Designing a nanobody against an actinomycete protein phosphatase

The target is a serine/threonine protein phosphatase from Actinomycetes, or possibly one domain of it. Its site combines a hydrophobic helical patch, a strand available for backbone pairing, and loops rich in charged residues.

Target sequence: MASRFEHRRPEDNEHVGYIELNDDGLFVPFNLLQQPTGEPMELDEAEELLNAAGLKNLAEEWILTNEDGSTTRVRIQEVTRESVVVALALDSETVAKALDLTKSIELQLPTDRLQPST

Starting nanobody, 122 residues: QVQLVESGGALVQPGGSLRLSCAASGFTLTNTLDRWYRQAPGKEREWVAGISADGGRTSYEDSVEGRFTISRDDARNTVYLQMNSLKPEDTAVYYCTKIWSDTERGIIDVYWGQGTQVTVSS

This is the structural model for those sequences.
């Protein structure tokens, strides 16, 4: 059974992701949404990758896959170890079409319903 | 209720300068990671600049490096983007974000602004 542990950046103790030791003795880095962000690698490499990425990916736009298979652009509002809260990525056109644009959606982590927009 | 408000967007001629501000109101935040993004009509949103939580590291998208400067005034709870040598391709709605983290509890909150329009045209 693989084990996954929190990784904290040494300079500020910031929780920047997770690292999992696989059955081949290599380490897989995971972002704060528990998505893999690299292939299996040596521990120092996985740590450096997560340290460099930090929290900046949380400020990107993401694509939510709806249950009917359609996609919606969203922004992350909150991340915990167990969940992520997203809301619509608002613009003037989106605001004009919808009355409940402040609605947020909570997803349990890990999820396959969120991907970076790029 | 957390609000980020961008200001400073305007119509400016090529070669001109603007300073954008992003103020957080109603809360005191320390150690936030702050970023500016922009989105031109018909294009994907793109990252422009970032400043680390301690203010010691700044970074820029290649097309703006040397022309744009991000800075932060923690006492005013405000992040700035100084834009010099503006070009028509800098025309976009500019958005700020702040990422705040409670390292002890493992909770990370992300705050988004509504955007400010910058237009570079003669």
């Amino acid at each position: 059974m693989a084990s996954r542990f929190e990784h904290r950046r040494p300079e500020d103790n910031e929780h920047v992701g997770y690292i999992e030791l696989n059955d081949d003795g290599l380490f897989v880095p995971f972002n704060l949404l528990q998505q893999p962000t690299g292939e299996p690698m040596e521990l120092d490499e996985a740590e450096e990758l997560l340290n460099a990425a930090g929290l900046k990916n949380l400020a990107e736009e993401w694509i939510l896959t709806n249950e009917d298979g359609s996609t919606t652009r969203v922004r992350i509002q909150e991340v915990t170890r167990e969940s992520v809260v997203v809301a619509l990525a608002l613009d003037s056109e989106t605001v004009a079409k919808a009355l409940d644009l402040t609605k947020s959606i909570e997803l349990q982590l890990p999820t396959d319903r969120l991907q970076p927009s790029t | 209720q957390v609000q980020l408000v961008e200001s400073g967007g305007a119509l400016v001629q090529p070669g001109g300068s603007l300073r954008l501000s992003c103020a957080a109101s109603g809360f005191t935040l320390t150690n936030t990671l702050d970023r500016w993004y922009r989105q031109a009509p018909g294009k994907e949103r793109e990252w422009v600049a970032g400043i680390s939580a301690d203010g010691g590291r700044t970074s820029y998208e290649d097309s703006v490096e040397g022309r744009f400067t991000i800075s932060r005034d923690d006492a005013r709870n405000t992040v700035y983007l100084q834009m010099n040598s503006l070009k028509p391709e800098d025309t976009a709605v500019y958005y700020c974000t702040k990422i705040w983290s409670d390292t002890e509890r493992g909770i990370i909150d992300v705050y988004w602004g509504q955007g400010t329009q910058v237009t570079v045209s003669s």

All structures and effects on binding described here come from computational prediction, not laboratory measurement. Numbering is sequential along each chain and follows no antibody convention. Each trial makes one or two replacements in the best design so far, and only improvements are carried forward.

1. Arg35→Pro replaces a binder CDR1 residue that rests against target Lys56 and forms a salt bridge with Glu60. In silico, it should lower affinity sharply, and no reliable binding pose emerges. Proline removes the charge and a backbone hydrogen-bond donor, so it may disturb both the interface and the nanobody's fold.

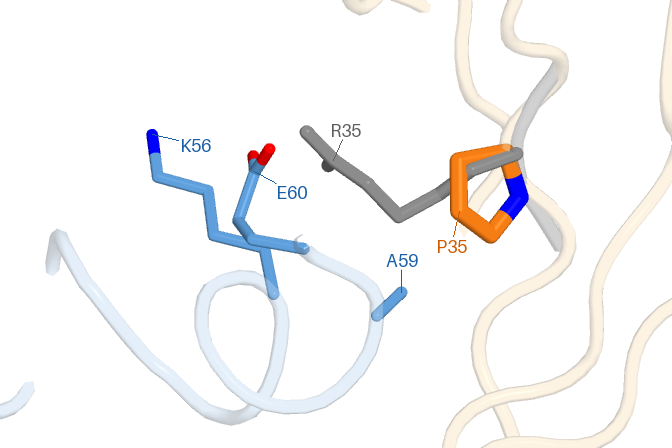
Arg35→Pro overlaid on the earlier pose near target Lys56, Ala59 and Glu60, with the old side chain gray, the new one orange and target residues blue. Here and below, any dashes link polar atoms that lie close in one sampled model; the discussion ignores those that don't recur across predictions.

2. Ile108→Tyr alters a CDR3 residue that touches target Leu32 and Leu58 and pairs with the backbone of Val79. The predicted effect on affinity is beneficial, and Tyr108 is kept. It preserves those contacts, reaches target Leu55, and hydrogen-bonds to the side chain and backbone of His15. In this setting, a ring with a polar tip plausibly suits the border of a hydrophobic patch.

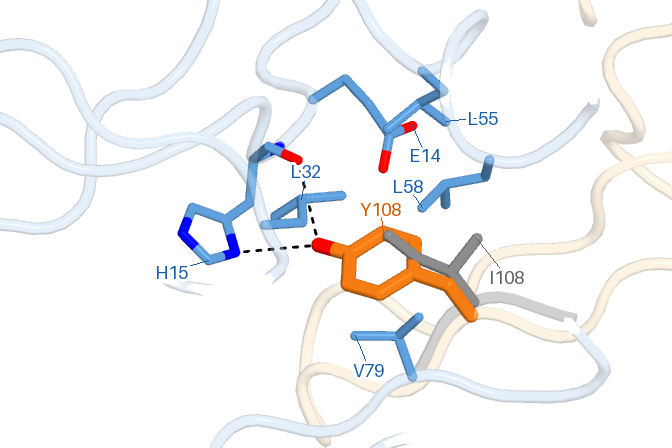
Ile108→Tyr with target His15, Leu32, Leu55, Leu58 and Val79.

3. Leu33→Ile in CDR1 comes with Gly106→Tyr in CDR3. The leucine grazes target Leu55, and the glycine brushes Val79, Thr80 and Arg81. The modelled interface is likely far worse than that of the best design so far. The nanobody cannot be placed with confidence, and neither replacement can be blamed individually.

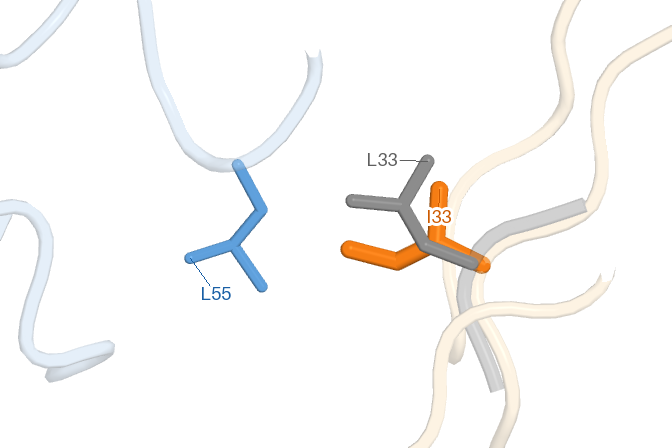
Leu33→Ile overlaid on the earlier pose, beside target Leu55.

4. Gly106→Asp puts an acid where the binder only skims target Val79, Thr80 and Arg81. The computed binding outlook is likely neutral, so glycine stays. Aspartate gains a salt bridge to target Arg81 and a hydrogen bond to His15, but lies near the negative Glu6, while binder Arg105 loses a backbone hydrogen bond to Arg81. Gains and costs may cancel.

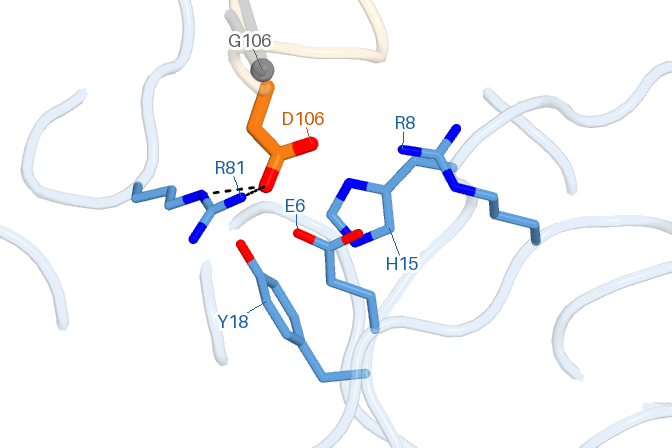
Gly106→Asp with target Glu6, Arg8, His15 and Arg81.

5. Tyr108→Leu and Val110→Trp alter the two CDR3 residues that pair with the target's backbone. The tyrosine also engages target His15 and three leucines, and the valine touches Leu58 and Ile76. Predicted binding seems much weaker than for the best design so far, with no dependable pose. Lost hydrogen bonds, crowding by tryptophan, or both could be responsible.

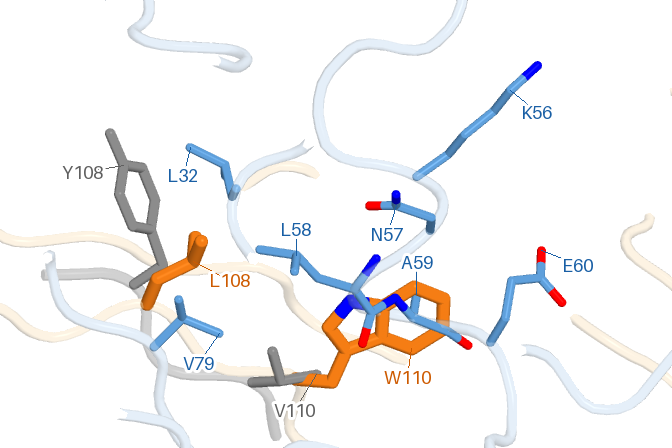
Tyr108→Leu and Val110→Trp overlaid on the earlier pose, near target Leu32, Leu58 and Val79.

6. Ser101→Lys replaces a small CDR3 residue that hydrogen-bonds to target Glu14. For binding, it is predicted to be strongly detrimental, and the arrangement of the complex becomes uncertain. Lysine might seem a natural partner for glutamate, but its long chain probably cannot reproduce the close fit of a serine hydroxyl.

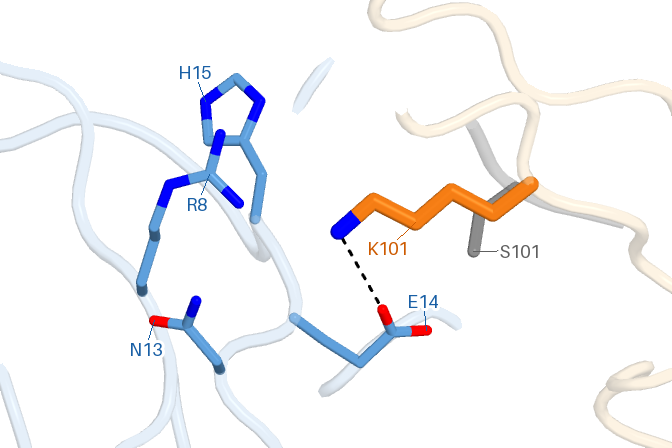
Ser101→Lys with target Arg8, Asn13, Glu14 and His15.

7. Ser52→Asn changes a CDR2 residue with no consistent target contact. In silico, it should lower affinity greatly. Asparagine makes no lasting contact either. Elsewhere, binder Asp109 stops touching target Glu78, and binder Arg57 no longer sits near target Arg9. These small shifts do not explain so large a loss.

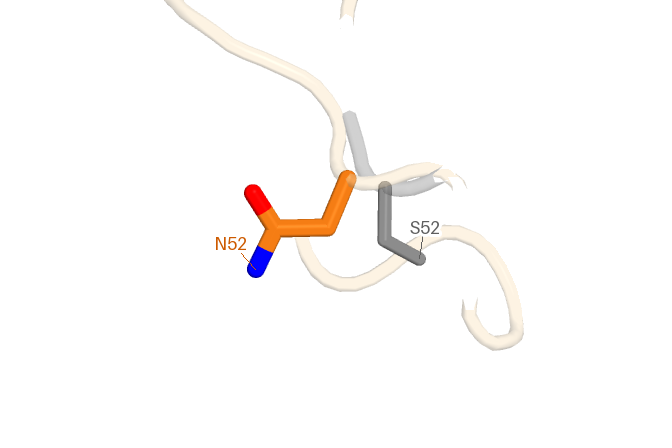
Ser52→Asn, with no target residue near enough to draw.

8. Gly106→Asp is combined with Asp109→Arg in CDR3. The glycine makes only glancing contacts, while Asp109 lies against target Glu78, acid against acid. The expected effect on affinity is beneficial, and both replacements are kept. Arg109 forms a salt bridge with Glu78, and Asp106 bridges to target Arg8 and Arg81. Since Asp106 alone is neutral in trial 4, the charge reversal at 109 probably supplies the gain, by itself or in cooperation with Asp106.

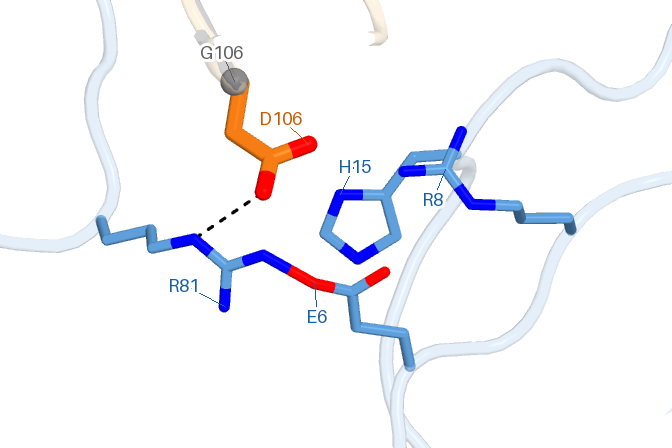
Gly106→Asp among target Glu6, Arg8, His15 and Arg81.

9. Ile99→Leu and Ser101→Leu are made together in CDR3. The isoleucine sits on target Leu55, Leu58 and Ala59, and the serine bonds to Glu14. The predicted interface is likely much poorer than that of the best design so far, and no convincing pose results. Leucine cannot supply serine's side-chain hydrogen bond, though altered branching at 99 may also matter.

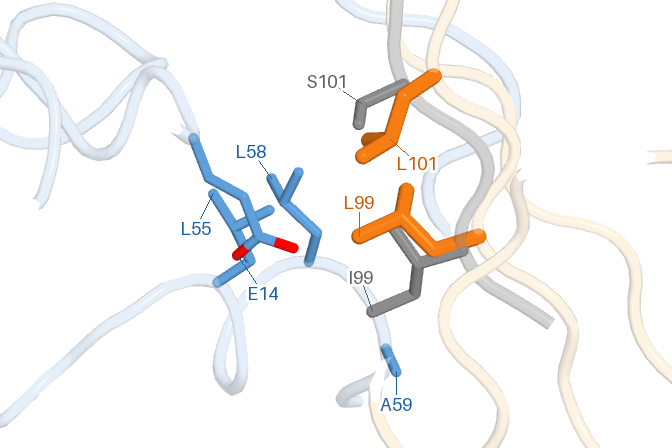
Ile99→Leu and Ser101→Leu with target Glu14, Leu55, Leu58 and Ala59.

10. Thr97→Glu accompanies Asp106→Glu in CDR3. The threonine touches target Ala59, and the aspartate engages Arg8, His15 and Arg81. The computed binding outlook is strongly negative. Glu106 keeps the bridge to Arg81 but loses Arg8 and His15. Glu97 still touches Ala59, yet binder Arg35, Arg45 and Ile99 each lose a contact with the helical patch. Either longer side chain could be unsettling the fit.

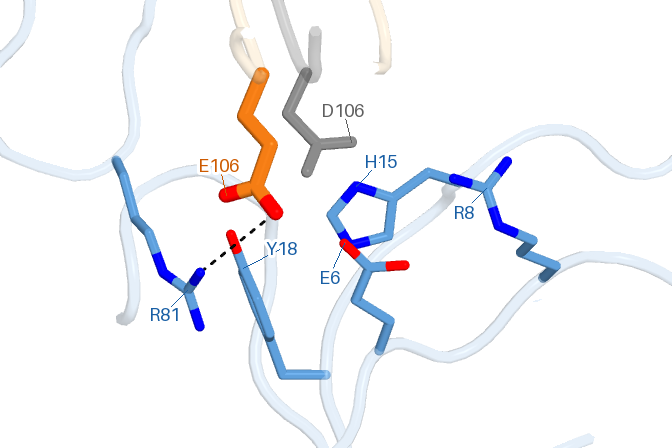
Asp106→Glu with target Glu6, Arg8, His15 and Arg81.

11. Leu33→Asn introduces a polar group at a CDR1 position that currently has no regular target contact. Predicted binding strength seems level with the best design so far, and leucine stays. Asparagine only brushes target Glu14 and Leu55, probably too lightly to matter.

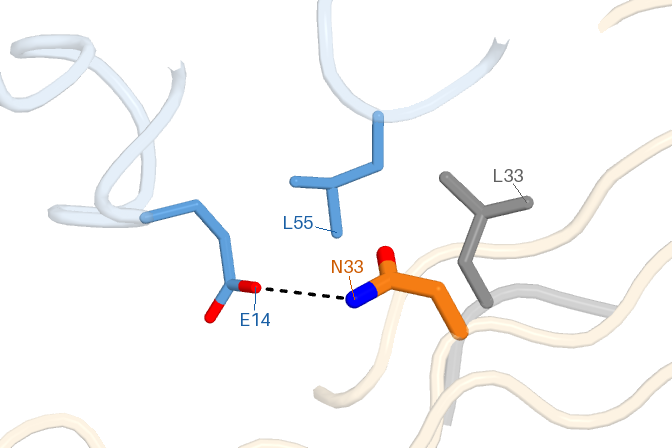
Leu33→Asn with target Glu14 and Leu55.

12. Val110→Tyr enlarges the binder residue that nestles against target Leu58 and Ile76 and pairs with the backbone of Gln77. For binding, it is expected to be highly detrimental. No trustworthy pose is found, as with the tryptophan variant in trial 5. This single replacement suggests that the space is too tight for a large aromatic ring.

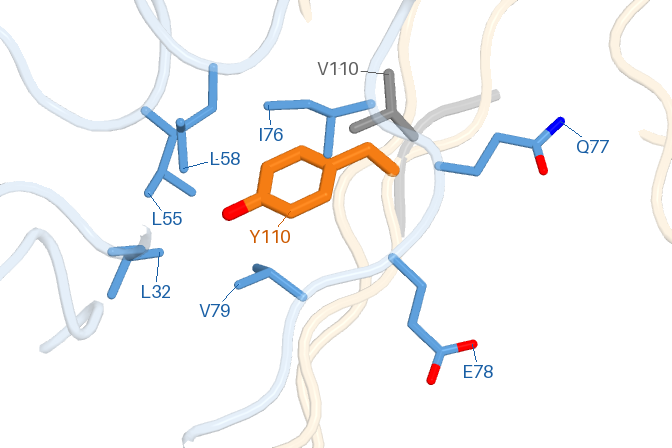
Val110→Tyr with target Leu58, Ile76, Gln77 and Val79.

13. Ile107→Leu reshapes a CDR3 side chain in faint contact with target Glu78, Val79 and Thr80. In silico, it should not appreciably alter affinity, so isoleucine stays. Leucine settles against Glu78, but a hydrocarbon touching a charged residue presumably adds little.

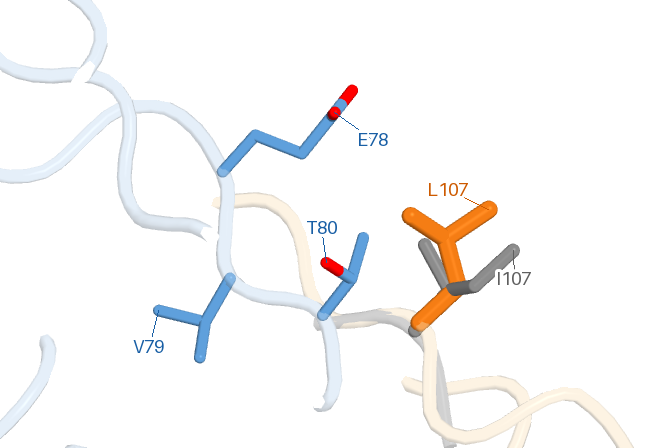
Ile107→Leu with target Glu78, Val79 and Thr80.

14. Arg109→Lys exchanges the binder's salt-bridge partner for target Glu78 with another positive residue. Essentially no effect on affinity is expected, and arginine stays. Lysine still touches Glu78, although the salt bridge disappears. Relief of the original repulsion may therefore matter more than one particular ion pair.

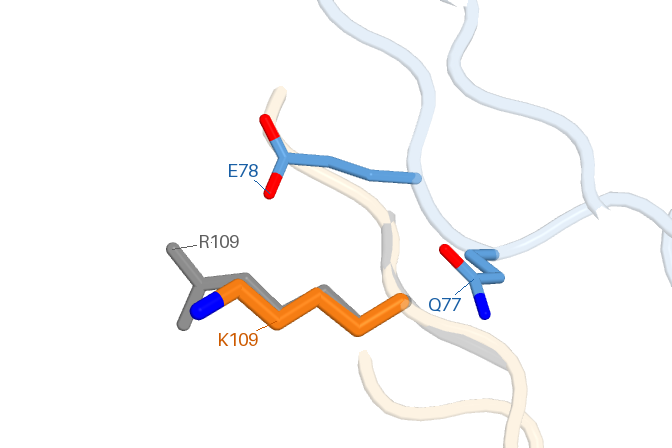
Arg109→Lys with target Gln77 and Glu78.

15. Asp106→Tyr replaces the binder acid that bridges to target Arg8 and Arg81, bonds to His15 and lies near Glu6. The modelled interface is likely better than that of the best design so far, and Tyr106 is kept. Its ring lies against Glu6, His15 and Arg81, while binder Thr103 gains a hydrogen bond to target Glu14. Broad packing and less repulsion may outweigh the lost salt bridges. The loss in trial 3, which also includes Tyr106, may thus reflect Ile33 or the different background, which has Asp109.

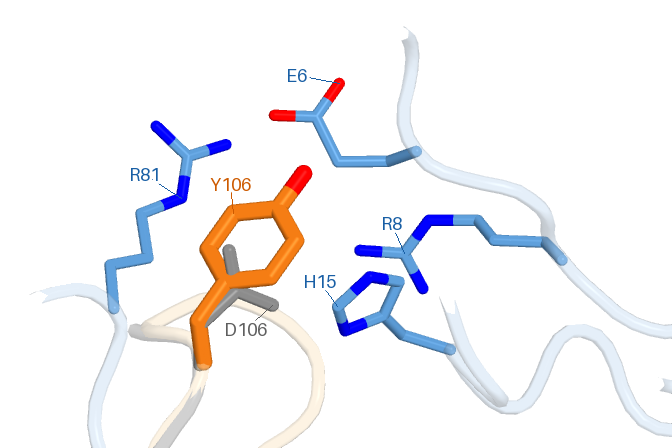
Asp106→Tyr with target Glu6, Arg8, His15 and Arg81.

16. Ser101→Tyr moves the binder hydroxyl that bonds to target Glu14 onto a large ring. The predicted binding outlook is strongly negative. Tyrosine finds no stable contact, and binder Thr103 loses its hydrogen bonds to target Arg8 and Glu14. Every variant with a larger residue at 101 fares badly, suggesting that serine's small size lets this part of CDR3 sit close to the target.

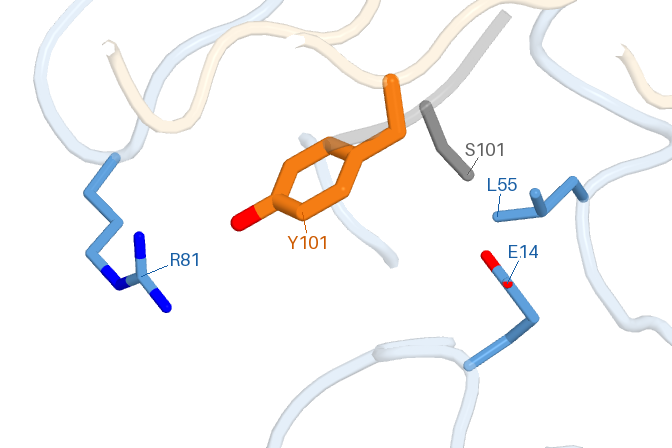
Ser101→Tyr with target Glu14, Leu55 and Arg81.

17. Tyr106→Phe and Tyr108→Ile remove two binder hydroxyls. Tyr106 touches target Glu6, His15 and Arg81, while Tyr108 bonds to His15 and covers the leucine patch. Computed binding strength seems level with the best design so far, so both tyrosines stay. Phe106 retains His15 and Arg81, and Ile108 retains Leu32, Leu58 and the backbone pairing. Several hydrogen bonds vanish, but binder Leu33 now meets target Leu55 and Lys56. New packing may compensate, so the advantage of Tyr108 could depend on its surroundings.

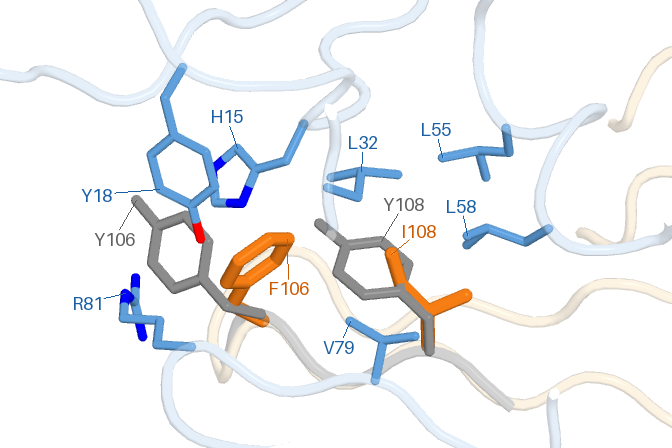
Tyr106→Phe and Tyr108→Ile with target His15, Leu32, Leu58, Val79 and Arg81.

The best design overall is that of trial 15. It carries Gly106→Tyr, Ile108→Tyr and Asp109→Arg relative to the starting nanobody and is predicted to bind far better, with a confidently modelled interface.

Final sequence: QVQLVESGGALVQPGGSLRLSCAASGFTLTNTLDRWYRQAPGKEREWVAGISADGGRTSYEDSVEGRFTISRDDARNTVYLQMNSLKPEDTAVYYCTKIWSDTERYIYRVYWGQGTQVTVSS

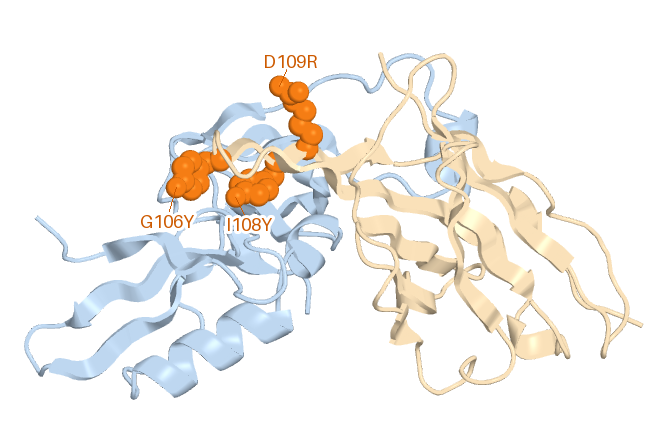
The whole final complex, with the target pale blue, the binder pale orange and the side chains that differ from the start as orange spheres.

For this target, the predictions favor a CDR3 that pairs its backbone with target Val79 and Gln77 through binder positions 108 and 110. Position 108 suits a side chain that covers the target leucines: tyrosine also reaches His15, though isoleucine does about as well when accompanied by Phe106. Position 110 suits compact valine, 106 an aromatic ring against target His15 and Arg81, and 109 arginine or lysine opposite target Glu78. Small polar Ser101 and Thr103 supply hydrogen bonds around target Glu14.

The favored design also retains binder Arg35 against target Glu60, and Thr97 and Ile99 on the helical patch, although those two are varied only alongside other replacements. Binder Tyr37, Arg45, Arg57 and Trp112 add contacts whose importance is untested. The predictions argue against bulk at binder positions 101 and 110, an acid at 109, proline at 35, and asparagine at 52, even though that last position makes no consistent contact with the target.